# Antibody mutations against a Hymenobacter DUF7668 protein

The target is a DUF7668 domain-containing protein from Hymenobacter.

Target sequence: MNSINFTQPVKQFVDKLVDGEYDAAVKLSFDKGRLSAPLVAEAIRLYPGHLTHPPAHAYDALEVYKYDDGTGYMLEFFLWIDQEPSELMIRIDARWADTDLNYTLFDIFVP

Starting antibody Fv, numbered sequentially along each chain: VH: EVQLQESGPSLVKPSQTLSLTCSVTGDSVTRNLWSWIRKFPGNKLEYMGYINVIGKTYYHPSLKSRISITRDTSKNQYYLQLNSVTTEDTATYYCASGNPRVWGAGTTVTVSS VL: DIVLTQSPATLSVTPGDSVSLSCRASQSDDMIIHWYQQKSHESPRLLIKYTSELESGIPSRFSGSGSGTDFTLSINSVETEDFGMYFCQQNVQLPRTFGGGTKLEIK

In silico complex, binder last:
């Protein structure tokens, strides 16, 4: 059993969102979840400013919460707008399937 | 390059409040998760708590009634306040960034009459 | 609280030896462990993140492995600069916790 690095899958979602590839971001999810590309686009469009790529060290601030039932993790990351962290948060659901984690973009909102 | 520097008193009397400052250079105090960690005599490390990128805090349950972590974005500093200290709070206190990846130099605080 | 139990408490070795340091989580399979080194009068230094990933700038003689509740830091051919304290740490359950440490010392 090898390591789990949450930075890589989170960065994949974030890069697609920053690049405006909302459909690709939603399709990157293992499950459909409750988000659609139009909902993601709307949440981002309503928030002032423009998404920018976080610097590498921003992923040090990723918050990870292991579910009590042991089935996986909830990942919380604050998106960057105009080269600064913002209050716009994504939640990514990371669930065990055998020995692999499956990732789903679960939420995008202001907490 | 991110650098962190702790400052504050080296000696605090029991029942008083311990107040420490972490000065951050090379990054903004709003751009990371910033924590306080302490090392007791005997090499035991305790993760005391953090303040995240939007200013929300988490505290270790054993400290929750007497700890406060705050920040000042204009000074690029964040702070530890620990109330009602006892000799058991004698430790080296570190500020740190991320999960943690970058640590300050540490400051030794003795709680003694 | 997740208790991380490190063993042995002290490990005495000769430079050139290869060693393994153990970290065991009290419960909760599928833990993720970070490893730190702390030399005398220095701050902790991150060595291994996410159980097995070498931090940038750390010599390749350090490696990490493990899964479930049992984790290992390995040092292939210990150098004189490696003596000091080693701590494991977890961030996936609150409160975040450290192991009790292993002291690596010269024999």
């Amino acid at each position: 059993m090898n390591s789990i690095n949450f930075t890589q899958p989170v960065k994949q979602f974030v890069d697609k969102l920053v690049d405006g590839e909302y459909d690709a971001a939603v399709k990157l999810s293992f499950d459909k979840g409750r988000l659609s590309a139009p909902l993601v686009a709307e949440a981002i469009r309503l928030y002032p400013g423009h998404l920018t790529h976080p610097p590498a060290h921003a992923y040090d601030a990723l918050e990870v919460y292991k579910y009590d039932d042991g089935t996986g993790y909830m990942l919380e990351f604050f998106l960057w707008i105009d080269q600064e962290p913002s209050e716009l948060m994504i939640r990514i659901d990371a669930r065990w399937a055998d020995t692999d984690l499956n990732y789903t973009l679960f939420d995008i909102f202001v907490p | 390059e991110v650098q962190l520097q702790e400052s504050g008193p080296s000696l605090v009397k029991p029942s008083q409040t311990l107040s420490l400052t972490c000065s951050v250079t090379g990054d903004s105090v709003t751009r990371n998760l910033w924590s306080w960690i302490r090392k007791f005599p005997g090499n035991k490390l305790e993760y005391m708590g953090y303040i995240n990128v939007i200013g929300k805090t988490y505290y270790h349950p054993s400290l929750k009634s007497r700890i406060s972590i705050t920040r000042d974005t204009s000074k690029n500093q964040y702070y530890l306040q620990l109330n009602s200290v006892t000799t058991e709070d004698t430790a080296t206190y570190y500020c740190a960034s991320g999960n943690p990846r970058v640590w300050g130099a540490g400051t030794t605080v003795t709680v003694s009459s | 609280d997740i208790v991380l139990t490190q063993s042995p408490a002290t490990l005495s070795v000769t430079p050139g030896d290869s060693v393994s340091l153990s970290c065991r989580a009290s419960q909760s399979d599928d833990m993720i462990i970070h490893w730190y080194q702390q030399k005398s009068h220095e701050s902790p230094r991150l060595l291994i993140k996410y159980t097995s990933e070498l931090e940038s700038g750390i010599p390749s003689r350090f490696s990490g492995s493990g899964s479930g509740t049992d984790f290992t830091l390995s040092i292939n051919s210990v150098e004189t600069e490696d003596f000091g304290m080693y701590f494991c740490q977890q961030n996936v359950q609150l409160p975040r916790t450290f192991g009790g440490g292993t002291k690596l010392e010269i024999k």

Every structure and binding outcome here comes from prediction, and none has been measured.

## Round 1: heavy D to N at position 27 and G to T at position 98

It would seem that these mutations leave predicted affinity far below that of the starting design, our current lead. Heavy D27 in CDR-H1 only grazes target H57, and heavy G98 in CDR-H3 grazes target D60. The variant has no reliable docked structure. Threonine may crowd a spot suited to glycine, but the two effects can't be separated.

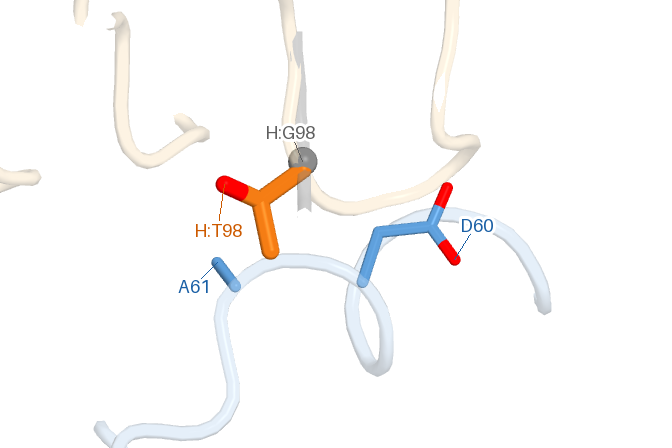
Heavy G to T at position 98 near target D60 and A61, overlaid on the earlier pose, with the old residue gray, the new one orange and the target blue. Throughout, dashed lines are the polar contacts of just the one model drawn; some don't hold up in repeat predictions, and the text doesn't count them.

## Round 2: heavy N to D at position 52 and G to D at position 98

After these mutations, the binder shows a large predicted loss in affinity relative to the current lead. Heavy N52 in CDR-H2 hydrogen-bonds to target E63, which aspartate would normally be unable to do. The variant can't be placed with confidence. Both new carboxylates would sit near target acids, E63 and D60, so repulsion is plausible at either site.

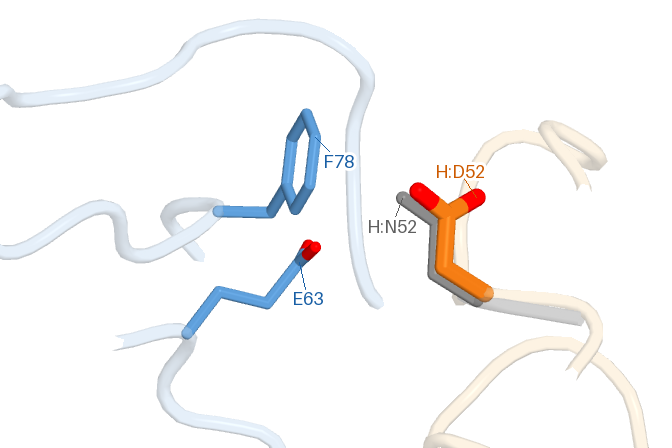
Heavy N to D at position 52, overlaid on the earlier pose, with target E63 and F78.

## Round 3: light N to S at position 91

Predicted affinity following this mutation turns out much higher, and the variant becomes the current lead. This CDR-L3 position barely reaches target V64 with either side chain. The gains appear elsewhere: heavy Y50 now packs against target E63, and light M31 against target K66. My inference is that the smaller serine lets the neighboring loops settle onto that target strand.

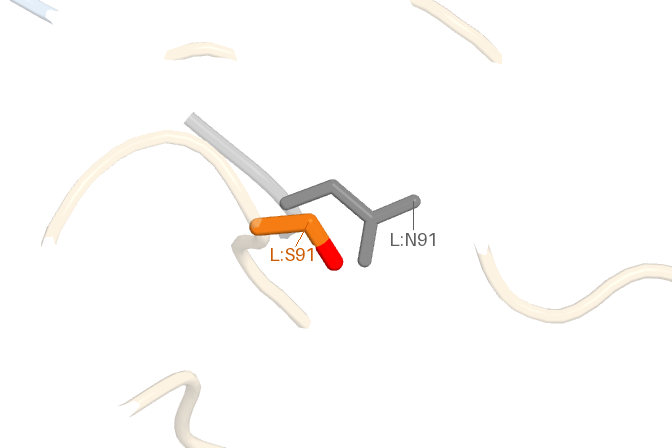
Light N to S at position 91, with no target residue close enough to draw.

## Round 4: light Y to H at position 50

Should the binder carry this mutation, its affinity is expected to fall sharply. Light Y50 in CDR-L2 lies against I4 and N5 in the target's N-terminal loop and makes a backbone hydrogen bond to S3. Histidine keeps that bond and the N5 contact but loses I4. The smaller, more polar ring probably covers this hydrophobic residue poorly.

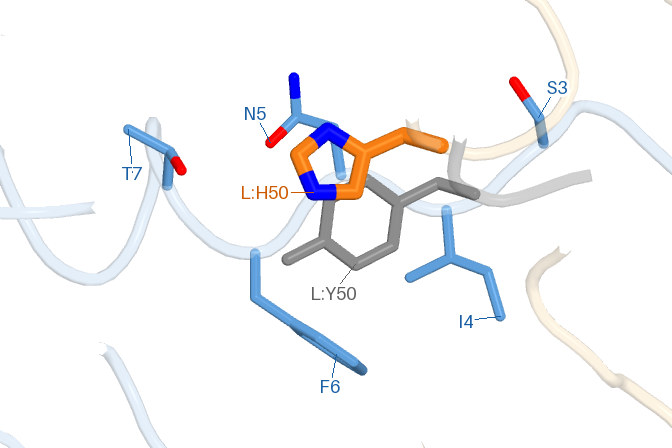
Light Y to H at position 50, with target S3, I4, N5 and F6.

## Round 5: light Y to R at position 50

It would seem that this mutation leaves modelled affinity much lower. Arginine holds on to target N5 but gives up both I4 and the S3 bond. Light T51 picks up target S3, while packing is lost between heavy Y50 and target E63, light I32 and target Y73, and light V92 and target K66. Both replacements lose I4, suggesting that tyrosine's broad aromatic face matters.

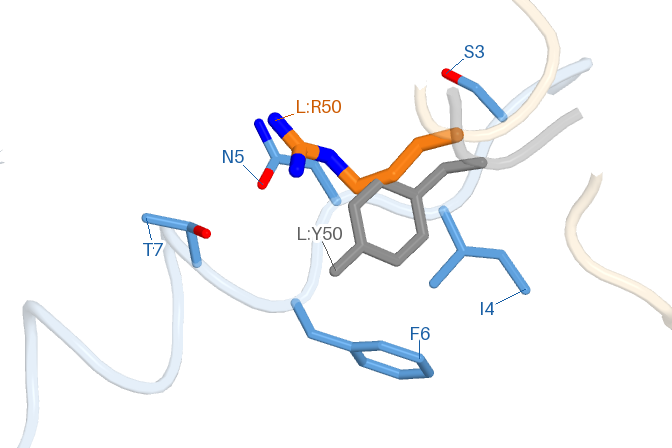
Light Y to R at position 50, with target S3, I4, N5 and F6.

## Round 6: heavy V to I at position 53 and I to T at position 54

After these mutations, computed affinity drops well below that of the current lead. Both CDR-H2 residues originally rest on target F78, with heavy V53 also touching P85 and heavy I54 touching E87. No dependable pose emerges for the variant. Extra bulk at 53 or added polarity at 54 could upset this hydrophobic patch, but neither is isolated here.

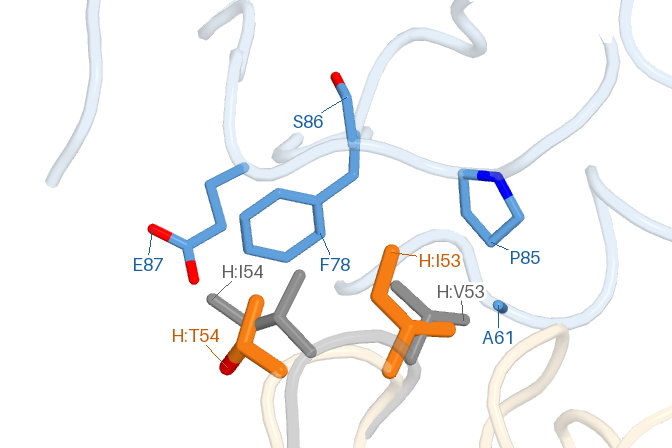
Heavy V to I at position 53 and I to T at position 54, with target F78, P85 and E87.

## Round 7: heavy Y to F at position 50 and light I to L at position 32

Predicted affinity following these mutations turns out higher, making this the current lead. Heavy Y50 in CDR-H2 hydrogen-bonds to target E63 and Y65, whereas phenylalanine lacks the hydroxyl and only brushes them. In CDR-L1, light L32 covers the same target residues as isoleucine: I4, F6 and Y73.

Light Y50 gains target V64 but loses its packing on N5. Light E53 loses its hydrogen bond to N5, and light D30 its packing on target W96. Leucine may fit the hydrophobic cluster better, but the contacts don't clearly explain the gain, and neither mutation can claim it alone.

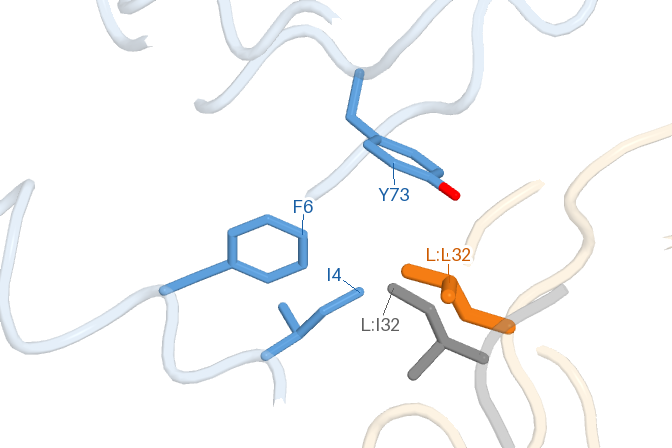
Light I to L at position 32, with target I4, F6 and Y73.

## Round 8: heavy N to K at position 32 and N to D at position 52

Should the binder carry these mutations, its predicted affinity falls steeply. Heavy N32 in CDR-H1 just reaches D60 and A61 on a target helix, while heavy N52 bonds to E63. The variant's placement is uncertain. Aspartate beside E63 is again a suspect, though the long lysine might also be hard to accommodate.

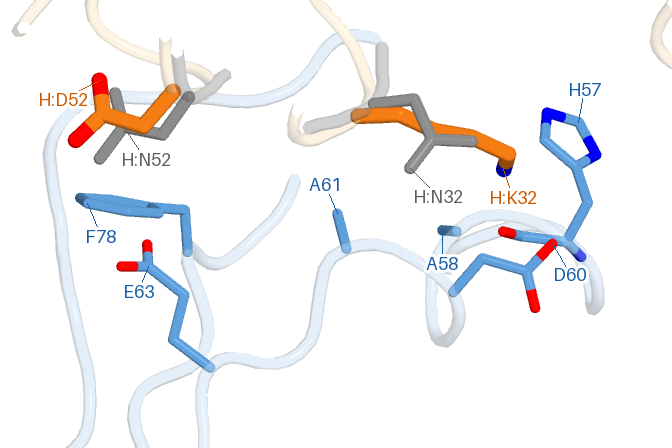
Heavy N to K at position 32 and N to D at position 52, overlaid on the earlier pose, with target D60, A61 and E63.

## Round 9: heavy I to T at position 54

It would seem that this mutation leaves predicted affinity about where it was, and the current lead stays. Threonine packs against target F78 and E87, just as isoleucine does. Both are branched at the beta carbon, which may be enough to preserve the contact in this design.

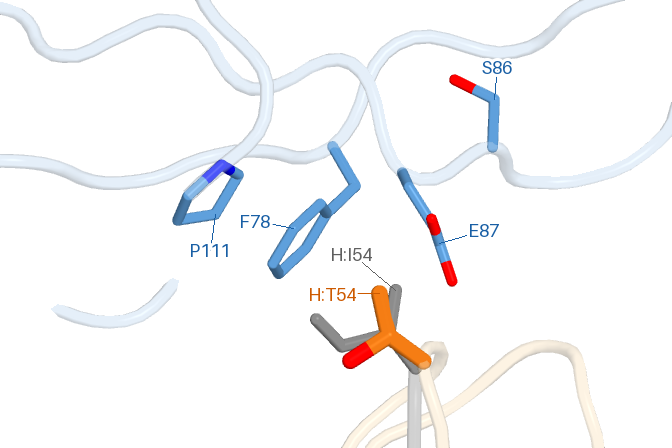
Heavy I to T at position 54, with target F78, S86, E87 and P111.

## Round 10: heavy R to G at position 31 and L to V at position 33

After these mutations, the binder shows rough parity in predicted affinity with the current lead, which is retained. In CDR-H1, heavy R31 packs on target W80 and P85 and forms a salt bridge with E84. Glycine loses the bridge and merely skims that surface. Heavy V33 keeps leucine's contact with target A61 but not E63. The lost contacts may be worth little, or the mutations may offset each other.

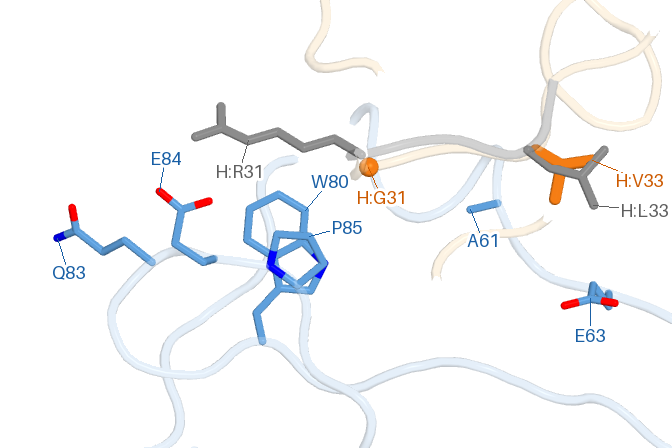
Heavy R to G at position 31 and L to V at position 33, with target A61, E63, W80, E84 and P85.

## Round 11: heavy G to D at position 98

Computed affinity following this mutation turns out far lower. Glycine sits lightly against target D60, and aspartate alone is enough to leave no convincing pose. This position probably needs glycine's small size or backbone freedom, with charge repulsion a possible extra cost. Round 2's loss could therefore have happened without the mutation at heavy 52.

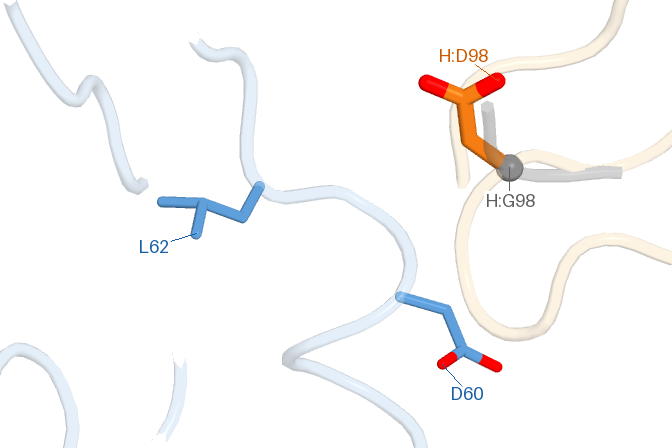
Heavy G to D at position 98, overlaid on the earlier pose, with target D60 and L62.

## Round 12: light D to N at position 30

Should the binder carry this mutation, its affinity is predicted to rise, and it becomes the current lead. Asparagine keeps this CDR-L1 residue's backbone hydrogen bond to target Y73, adds a bond to the backbone of target G70, and restores packing on W96. Unlike aspartate, it can donate a side-chain hydrogen bond. Shedding the charge may also help, since G70 follows target D68 and D69.

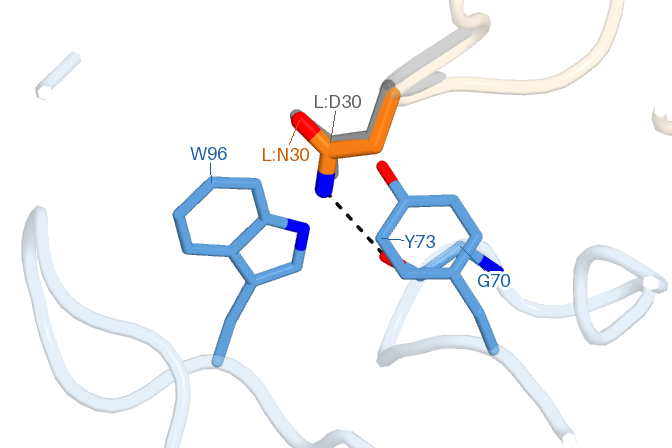
Light D to N at position 30, with target G70, Y73 and W96.

## Round 13: heavy R to N at position 31

It would seem that this mutation leaves modelled affinity essentially unchanged, so the current lead stands. Asparagine still packs on target W80 and P85 but has no salt bridge to E84. Together with round 10, this suggests the bridge contributes little.

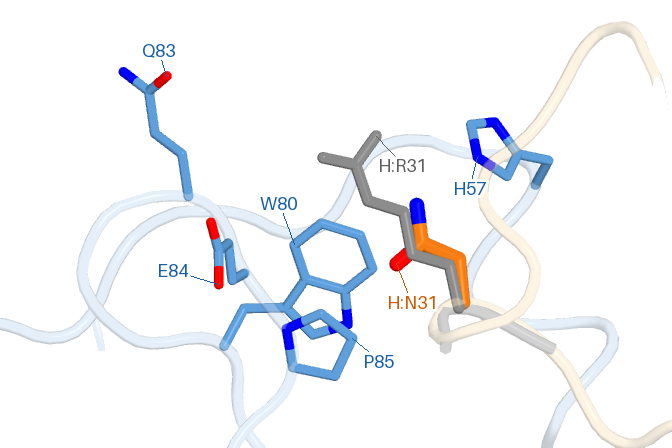
Heavy R to N at position 31, with target W80, E84 and P85.

## Round 14: heavy G to E at position 98 and light S to T at position 91

After these mutations, the binder shows a large predicted loss against the current lead. Heavy G98 and light S91 make only glancing contact with target D60 and V64, respectively, yet the variant has no trustworthy docking. Replacing the glycine could account for this, so threonine's own effect is unknown.

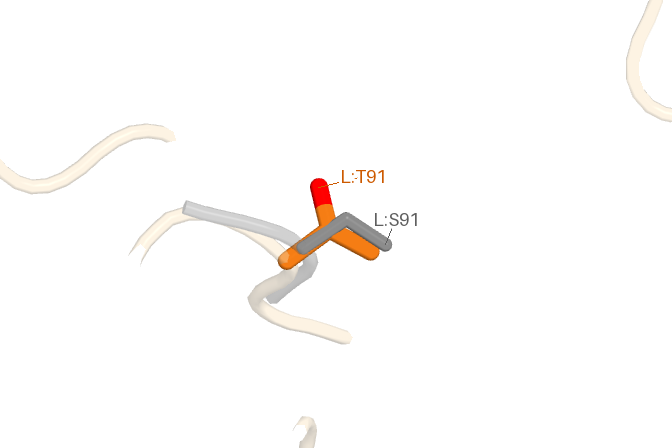
Light S to T at position 91, overlaid on the earlier pose, with no target residue close enough to draw.

## Round 15: heavy I to T at position 54

Predicted affinity following this mutation turns out much lower. Isoleucine packs on target F78 and E87, but this time threonine yields no reliable pose. The same mutation is neutral in round 9, where the only difference is aspartate at light 30. The contacts don't explain the disagreement, which could reflect sequence context or an unstable prediction.

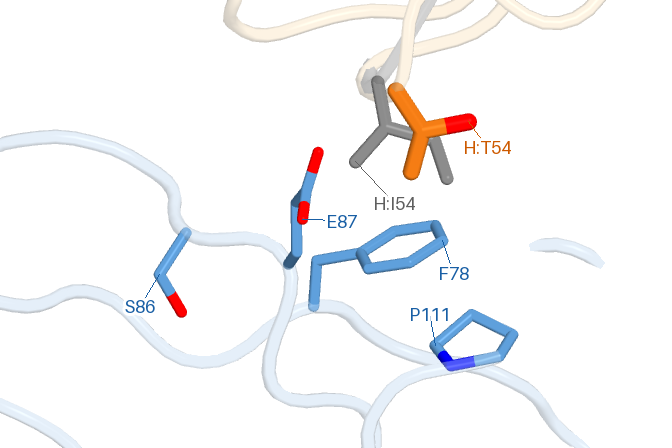
Heavy I to T at position 54, overlaid on the earlier pose, with target F78, S86, E87 and P111.

## Round 16: heavy G to S at position 98 and light S to E at position 28

Should the binder carry these mutations, its expected affinity falls a long way. Heavy G98 grazes target D60, and light S28 in CDR-L1 grazes target K66. Glutamate could in principle pair with that lysine, but the variant can't be confidently placed. Even serine may be too much at heavy 98, although the light mutation could also be responsible.

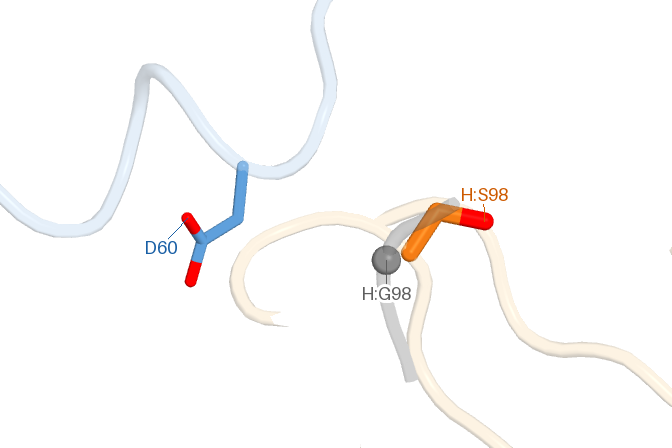
Heavy G to S at position 98, overlaid on the earlier pose, with target D60.

## The resulting design

The best design is the lead from round 12. It carries heavy Y to F at position 50, plus light D to N at position 30, I to L at position 32 and N to S at position 91. Its modelled interface is confident, and its predicted affinity is far above the starting design's.

Final sequence: VH: EVQLQESGPSLVKPSQTLSLTCSVTGDSVTRNLWSWIRKFPGNKLEYMGFINVIGKTYYHPSLKSRISITRDTSKNQYYLQLNSVTTEDTATYYCASGNPRVWGAGTTVTVSS VL: DIVLTQSPATLSVTPGDSVSLSCRASQSDNMLIHWYQQKSHESPRLLIKYTSELESGIPSRFSGSGSGTDFTLSINSVETEDFGMYFCQQSVQLPRTFGGGTKLEIK

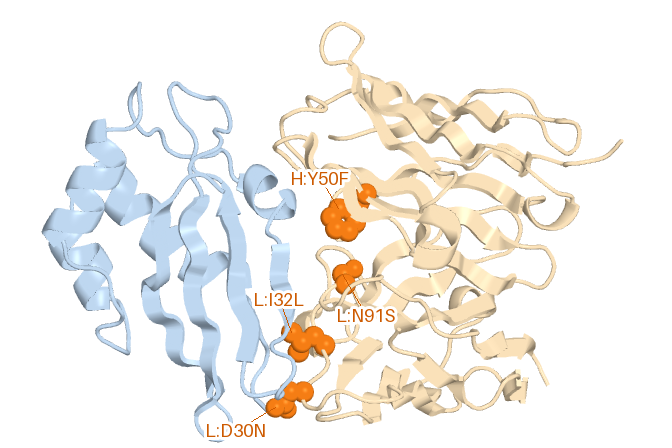
The whole final complex, with the target pale blue, the binder pale orange and the side chains that differ from the start as orange spheres.

## What this target wants from a binder

On the light chain, the predictions favor hydrophobic cover for target I4, F6, V64 and Y73, supplied by Y50 and L32. Avoid histidine or arginine at light 50. They also favor a neutral hydrogen-bond donor at light 30, facing target G70, and a small serine at light 91. Light D29 and V92 hold target K66 through backbone bonds, while light L94 rests on Y65.

On the heavy chain, the favored arrangement has hydrophobic V53 and I54 on target F78, N52 bonding to E63, and R101 pairing with D60. R101 is never varied, and aspartate at 52 is suspect but never tested alone. Threonine at 54 is unreliable. Heavy 31 looks permissive despite its salt bridge, and heavy 50 can do without its hydroxyl, at least alongside light L32.

Above all, the predictions favor keeping glycine at heavy 98. It hardly contacts the target, yet every variant that replaces it loses a dependable pose, though only aspartate is tested alone.